Mutational analysis of an antibody Fv against a putative beta-ketothiolase beta subunit

The antibody Fv studied here covers a patch of beta strands and adjoining loops on a putative beta-ketothiolase beta subunit from Nitrososphaerota. The surface is highly charged, with arginines and lysines lying beside a glutamate-rich strand and a few leucines and valines among them. All structures and effects on binding described below are computed, and none has been measured.

The target sequence is: MGRCMMMSISREEFVAKLKEGKVLLYRCRRCNNLQLATIVFCRKCNSDEFEVVEEKGEGKVVTFTILYVPPEGYEKYAPYGWAVVRLDSGVNISGFIDVKSAKDLPLNSRVKIVDYDGRGIVLKAEDNTSNSNSSSNSK

The starting Fv is: VH: EVKLVESGEGLVKPGGSLKLSCAASGFTFSKYDMSWVRQTPEKRLDWVAYISPSGSVKYYADTVKGRFTISRDNARNTLYLQMSSLKSEDTAMYYCTRIGSRGFKIRFDVWGTGTTVTVSS VL: DIVMTQSQKFMSTSVGDRVSVTCKASQNVASFLAWYQQKSGQSPKVVIYSADNRYSGVPDRFTGSGSGTDFTLTISNVQSEDLAEYFCHQYLNYPYTFGGGTKLEIK

Structure prediction before any mutation:
Amino acid sequence: MGRCMMMSISREEFVAKLKEGKVLLYRCRRCNNLQLATIVFCRKCNSDEFEVVEEKGEGKVVTFTILYVPPEGYEKYAPYGWAVVRLDSGVNISGFIDVKSAKDLPLNSRVKIVDYDGRGIVLKAEDNTSNSNSSSNSK
Amino acid sequence: EVKLVESGEGLVKPGGSLKLSCAASGFTFSKYDMSWVRQTPEKRLDWVAYISPSGSVKYYADTVKGRFTISRDNARNTLYLQMSSLKSEDTAMYYCTRIGSRGFKIRFDVWGTGTTVTVSS
Amino acid sequence: DIVMTQSQKFMSTSVGDRVSVTCKASQNVASFLAWYQQKSGQSPKVVIYSADNRYSGVPDRFTGSGSGTDFTLTISNVQSEDLAEYFCHQYLNYPYTFGGGTKLEIK
Repeated sequence: MGRCMMMSISREEFVAKLKEGKVLLYRCRRCNNLQLATIVFCRKCNSDEFEVVEEKGEGKVVTFTILYVPPEGYEKYAPYGWAVVRLDSGVNISGFIDVKSAKDLPLNSRVKIVDYDGRGIVLKAEDNTSNSNSSSNSK
Repeated sequence: EVKLVESGEGLVKPGGSLKLSCAASGFTFSKYDMSWVRQTPEKRLDWVAYISPSGSVKYYADTVKGRFTISRDNARNTLYLQMSSLKSEDTAMYYCTRIGSRGFKIRFDVWGTGTTVTVSS
Repeated sequence: DIVMTQSQKFMSTSVGDRVSVTCKASQNVASFLAWYQQKSGQSPKVVIYSADNRYSGVPDRFTGSGSGTDFTLTISNVQSEDLAEYFCHQYLNYPYTFGGGTKLEIK
């Protein structure tokens, strides 16, 4: 006859926000700590009293790897990246990034969440000005 | 239909005390974090105090800490601000505010009509 | 304390114009930024939360942008009812602080 934790964010809500490029966070009412809305006790003070806030899914690459040898059936995705990103709030996430070489993702590159698909979070590097040769199709 | 109505306005001398009330209606008061925000005569908005739904967690701005006490009576749908040791810089319009909707994504989404506190010798 | 600065105290514009109100945080506030509108004689009302999310019932001519320290509220196709003072507000860390306000005047 225990109390139900009825304030939990559903997986559907969490994923829907990721598809919008946003991350749902729990803010601890007792210590103001921020964490992903998938962790139901505060990692800092162990409280279960949270408010839900959201953050734009933008941040800097902390680390990444390039996967050259894909699982069978996924050959068309290789090579692809897997990155750990620190959001501007300091909360970490990880996801897939479409880069073919380590040169394409310089240290501390800014990235954003652009989708959530069957693999997980999909990241994209934000445009930088270096070596941009885009055609001038002005209207 | 969601309403917050403050009362308890007053003119008090420095060092005096005053208690503000905020009557809530049109929503389940006991489920919402609440706050007091004030607006000075210069139109500056200052956050004053915060209280959790149960009343178990309270935060105060440094400028009012030790002098003001936020409280709530969930049975009467009422938020309170007990003010003591009042100073001239406490002169402001005081707003009762609700934090977040049931979506938990919005800061001060409902504001009361405000009540005036004037501290003058 | 995180200081929120709105460098323009007054702005004058005309119906149909596009106007941008700026807000700068003294420290990174990520996207924990809201915009409030206050019309003369009224309480503030939330317009934007989480930097770029429009509150329910707010016209789509209101757009929030920015993250980190630099934020903008843009009003396209300004209407006469947009005459108000606009405040930014950070809610990343206590004490939660407001900008000094920008008063929008319509000619």

Numbering runs sequentially along each chain and follows no antibody scheme. Binder residues are marked heavy-chain or light-chain, and unmarked residues belong to the target.

In the starting model, heavy-chain D33 forms a salt bridge with R29, and CDR-H2 gathers around R29 and R30. Heavy-chain R107 pairs with E51. Light-chain F32 rests against R27, L34, V53 and E55, while light-chain D52 forms salt bridges with K22 and K56. Each mutant is built on and compared with the baseline, the best design up to that point.

With heavy-chain I99M + light-chain N53I, predicted affinity falls. The asparagine in CDR-L2 hydrogen bonds to K22 and E54, which the nonpolar isoleucine only grazes. In CDR-H3, methionine gives up a marginal contact with E51. Hydrogen bonds from light-chain S67 to D88 and light-chain Y96 to R27 also disappear. The missing amide is a plausible cause, although the mutations are not separated.

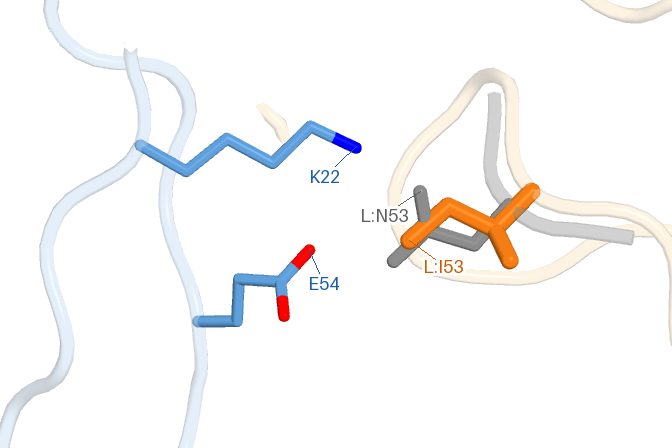
Light-chain N53I is shown with K22 and E54, the old side chain in gray, the new one in orange and the target residues in blue. In every panel, a dashed line is a polar contact in that particular model; the discussion ignores those that don't recur across predictions.

Heavy-chain S52D is predicted to weaken binding greatly. The CDR-H2 serine lies at the fringe of R29, so an aspartate might seem well placed for a salt bridge. The mutant cannot be placed reliably on the target, however, leaving no contacts to explain the loss.

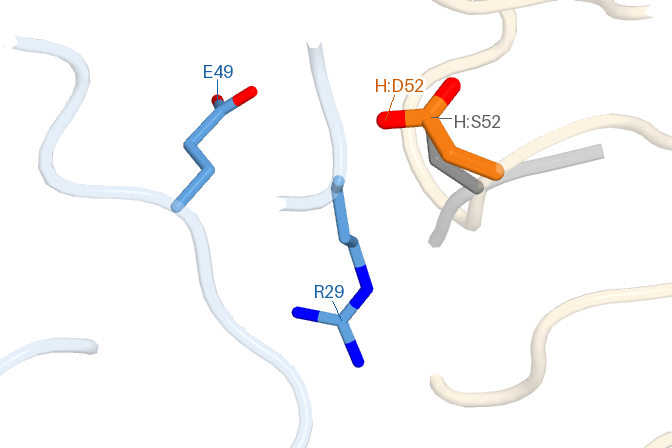
Heavy-chain S52D is shown with target residues R29 and E49.

The mutant heavy-chain P53N + light-chain Y96F is expected to be a weaker binder. The CDR-H2 proline sits against R29, which asparagine scarcely reaches. In CDR-L3, removing the tyrosine hydroxyl eliminates hydrogen bonds to R27 and N32. Either loss, or both, could be responsible.

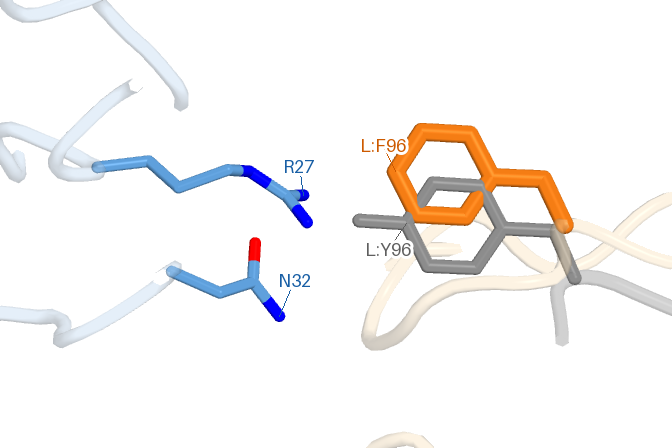
Light-chain Y96F appears beside target residues R27 and N32.

Heavy-chain Y59H is predicted to strengthen binding and becomes the baseline. Tyrosine at this CDR-H2 position hydrogen bonds to the backbone of R29 and R30, whereas histidine keeps only the bond to R29. The gains lie elsewhere, as heavy-chain F104 meets L24 and heavy-chain K105 meets E51. The smaller ring may let CDR-H3 settle closer to the target.

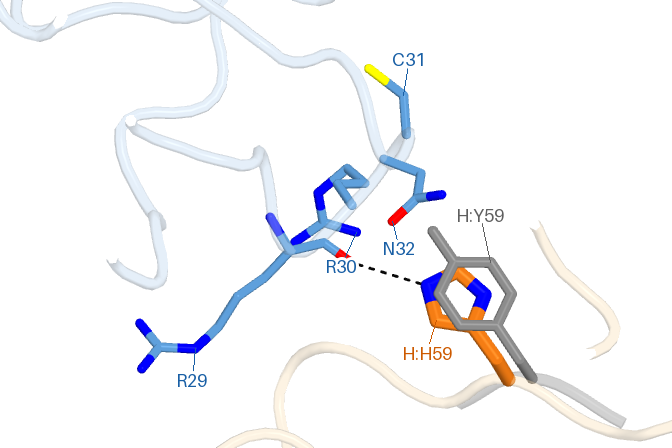
Heavy-chain Y59H is drawn with target residues R29, R30, C31 and N32.

Heavy-chain P53S leaves predicted affinity essentially unchanged and is not retained. Serine loses the proline's contact with R29, but the backbones of heavy-chain S56 and light-chain L92 gain hydrogen bonds to R30 and R27, respectively, which may compensate.

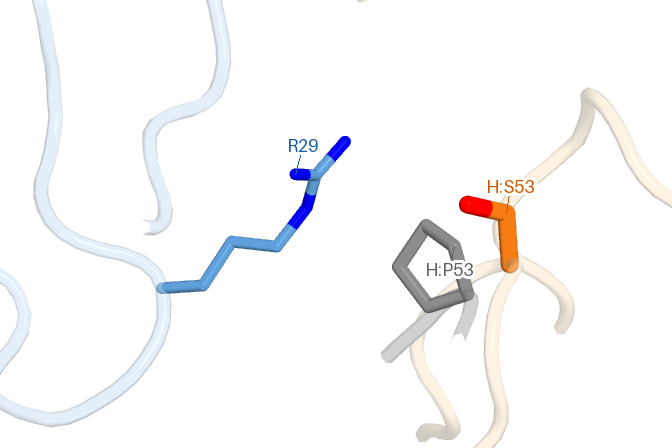
Heavy-chain P53S is shown next to target residue R29.

With light-chain S50H, predicted affinity falls sharply. The CDR-L2 serine only brushes E54, and histidine adds a hydrogen bond to that residue's backbone. Yet light-chain N28 and light-chain S31 lose their bonds to the backbone of D88 and K56, and heavy-chain F104 leaves L24. The larger side chain appears to make its own contact at the expense of others.

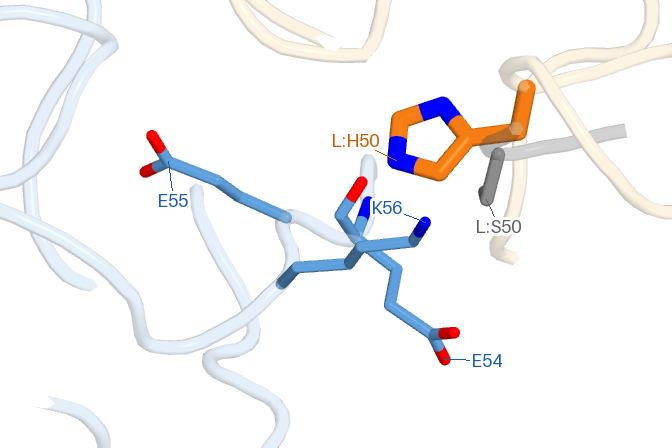
Light-chain S50H appears with target residues E54, E55 and K56.

Heavy-chain F104L is expected to give a stronger binder and joins heavy-chain Y59H in the baseline. Phenylalanine in this part of CDR-H3 leans against K17 and L24, while leucine lies against V53 and E54. In this setting, the smaller aliphatic side chain may fit better along the glutamate-rich strand.

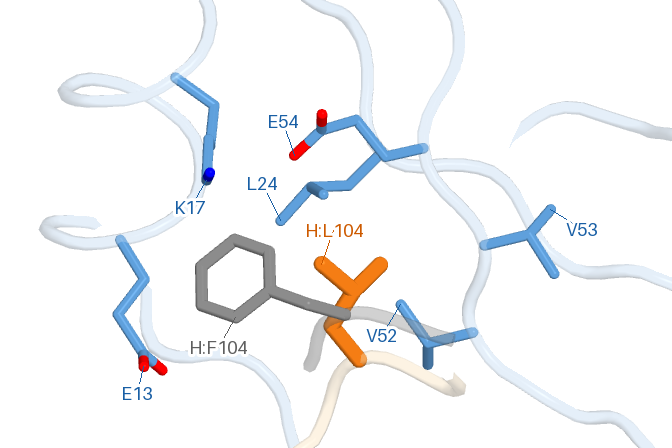
Heavy-chain F104L is shown among target residues including K17, L24, V53 and E54.

Light-chain S50Y is predicted to weaken binding severely. Where serine hardly meets E54, tyrosine contacts E54 and E55 and hydrogen bonds to the backbone of E54 and K56. Meanwhile, heavy-chain L104 parts from V53, heavy-chain K105 loses its backbone pairing with V52, and light-chain N28 releases D88. As with histidine, bulk here seems to pry the surrounding interface apart.

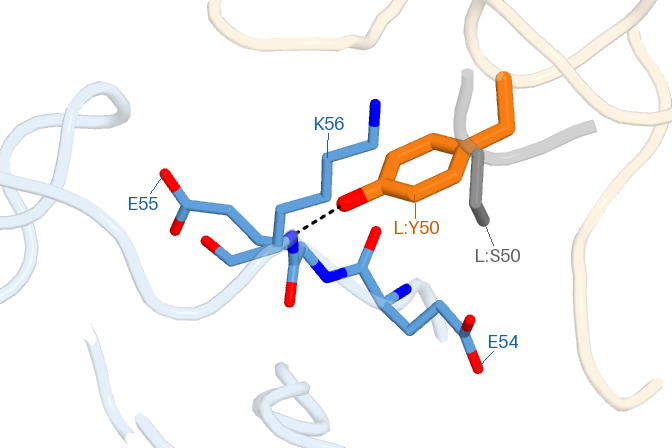
Light-chain S50Y is drawn beside target residues E54, E55 and K56.

Heavy-chain S52Y + light-chain N28R is expected to be a far weaker binder. The pair replaces the serine near R29 and the CDR-L1 asparagine that bonds to the backbone of D88. Both new residues are larger, but no dependable model of the complex emerges, so the cause remains unresolved.

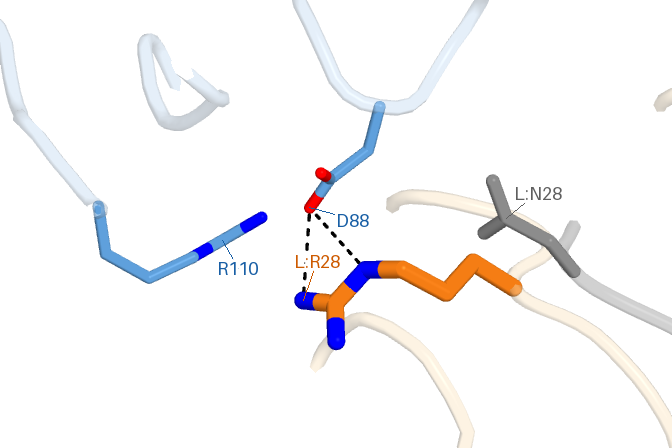
Light-chain N28R is shown with target residues D88 and R110.

Predicted affinity holds about level with heavy-chain K31R + heavy-chain L104Y, and the baseline stands. Neither lysine nor arginine at the CDR-H1 position engages the target consistently. Tyrosine trades leucine's contacts with V53 and E54 for contacts with K17, L24 and V52, including a hydrogen bond to K17. The exchange appears roughly even.

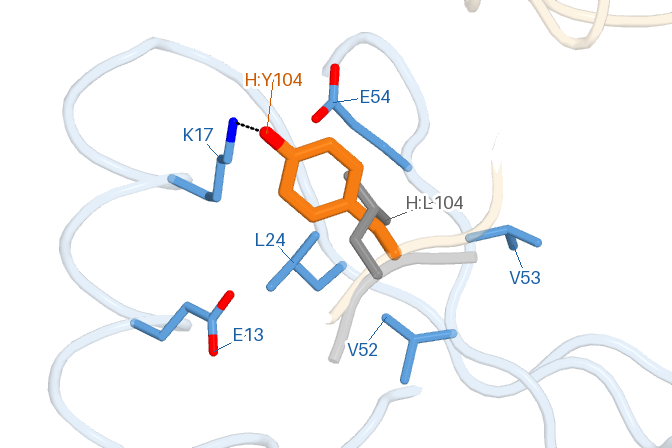
Heavy-chain L104Y appears among target residues including K17, L24, V52, V53 and E54.

With light-chain N53Y, predicted affinity falls. Tyrosine preserves the hydrogen bonds to K22 and E54 and also presses against both residues. However, heavy-chain L104 loses V53 and light-chain N28 loses its bond to D88. Hydrogen bonding alone thus seems insufficient here, and the compactness of asparagine probably matters too.

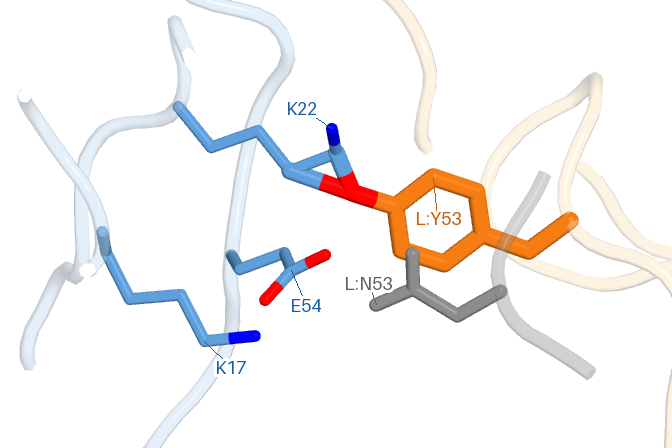
Light-chain N53Y is shown with target residues K17, K22 and E54.

Predicted affinity rises with heavy-chain K105T + light-chain S50G, and both mutations enter the baseline. The CDR-H3 lysine contacts E51 and pairs with V52 backbone to backbone, but places a positive charge near R29. Threonine keeps those contacts, removes the charge and adds hydrogen bonds to E51 and the backbone of V52. Glycine exchanges the serine's faint contact with E54 for one with K56. Threonine offers the more visible explanation, but neither mutation is tested alone.

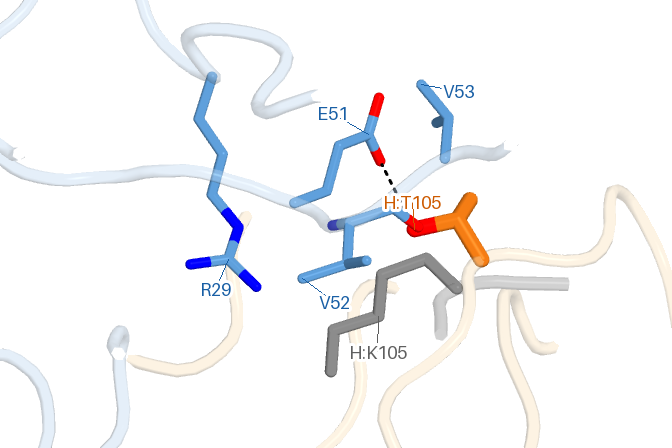
Heavy-chain K105T is drawn with target residues R29, E51, V52 and V53.

Light-chain Y91I is predicted to weaken binding greatly. The backbone hydrogen bond from this CDR-L3 position to R27 survives, but the Fv shifts on the target. Heavy-chain I106 now meets V53, light-chain N28 rests against D88 and light-chain A30 reaches E55, while heavy-chain T105 loses its hold on E51 and its backbone pairing with V52. The tyrosine ring may therefore support the arrangement of the binding loops.

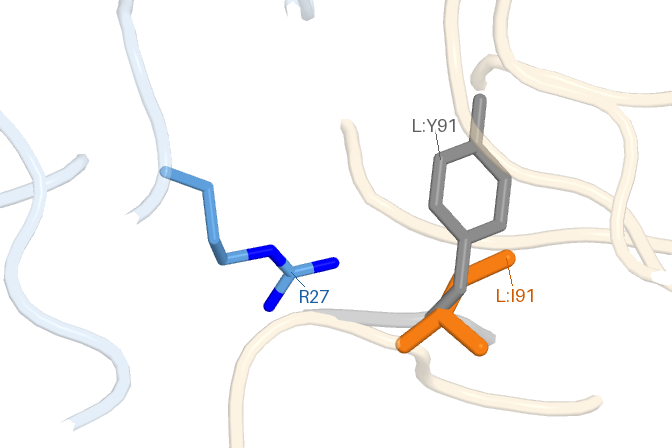
Light-chain Y91I is shown beside target residue R27.

The reversion heavy-chain L104F makes little difference to predicted affinity, so leucine stays. Leucine now contacts V52 and V53, whereas phenylalanine reaches K17, L24 and V52. The earlier advantage of leucine apparently depends on its surroundings, which have since changed.

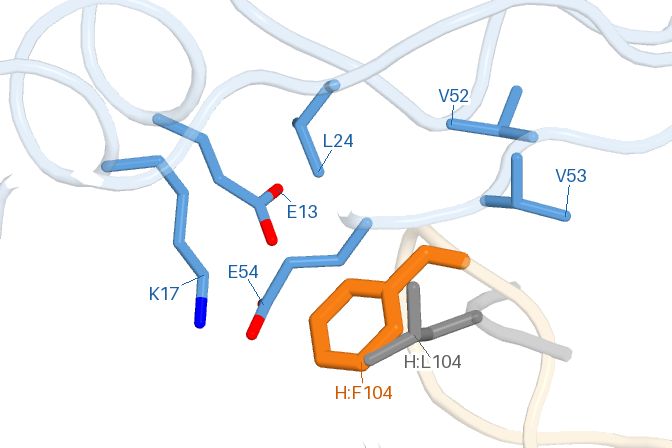
Heavy-chain L104F appears among target residues including K17, L24, V52 and V53.

Light-chain N53L is expected to give a weaker binder. Leucine is close to asparagine in size but cannot hydrogen bond to K22 or E54, and it only skims them. Light-chain N28 also loses its bond to D88. This single mutation supports the inference that a polar group is needed between these opposite charges.

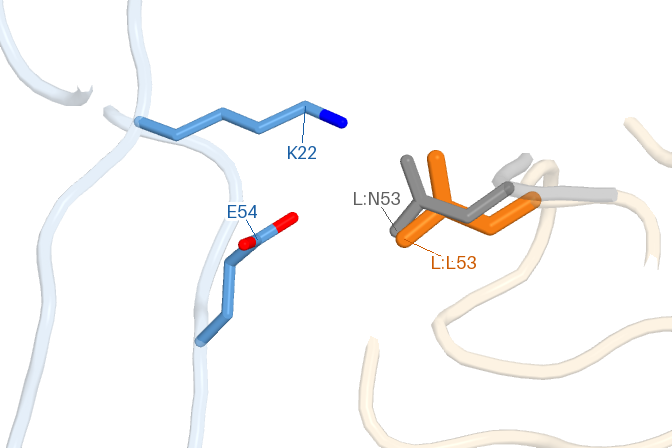
Light-chain N53L is shown with target residues K22 and E54.

The best design carries heavy-chain Y59H + F104L + K105T together with light-chain S50G. Its predicted affinity is far higher than that of the starting Fv, and its interface is modelled with confidence.

Its sequence is: VH: EVKLVESGEGLVKPGGSLKLSCAASGFTFSKYDMSWVRQTPEKRLDWVAYISPSGSVKHYADTVKGRFTISRDNARNTLYLQMSSLKSEDTAMYYCTRIGSRGLTIRFDVWGTGTTVTVSS VL: DIVMTQSQKFMSTSVGDRVSVTCKASQNVASFLAWYQQKSGQSPKVVIYGADNRYSGVPDRFTGSGSGTDFTLTISNVQSEDLAEYFCHQYLNYPYTFGGGTKLEIK

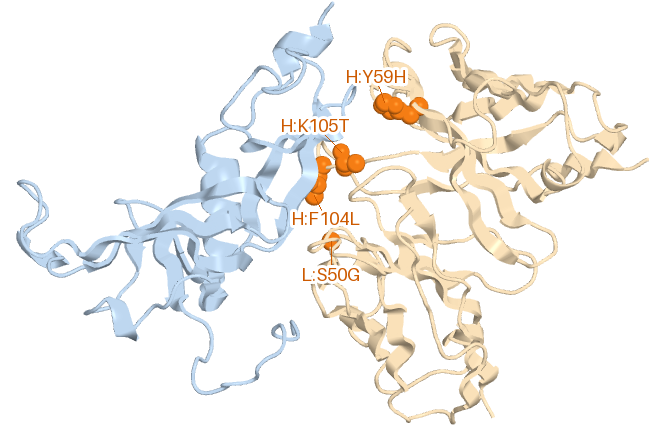
The whole final complex is shown with the target in pale blue, the binder in pale orange and the side chains that differ from the start as orange spheres.

The predictions favor a binder that follows the strand from E51 to K56 closely and complements the charges around it. Heavy-chain D33 and light-chain D52 supply acids for R29 and for K22 and K56, heavy-chain R107 supplies a base for E51, and light-chain F32 covers L34 and V53, although none of these positions is varied. Among those tested, the models favor histidine at heavy-chain 59, a compact amide at light-chain 53 and the original tyrosine at light-chain 91. Heavy-chain 104 accepts leucine or an aromatic residue, with leucine doing at least as well. A small, neutral hydrogen-bonding residue at heavy-chain 105 is favored in combination with glycine at light-chain 50.

The predictions argue against bulk at light-chain 50, against aliphatic or large residues at light-chain 53, and against aspartate, and possibly other enlargements, at heavy-chain 52. Above all, they disfavor side chains that gain a local contact while loosening the binder's hold on the strand and on D88.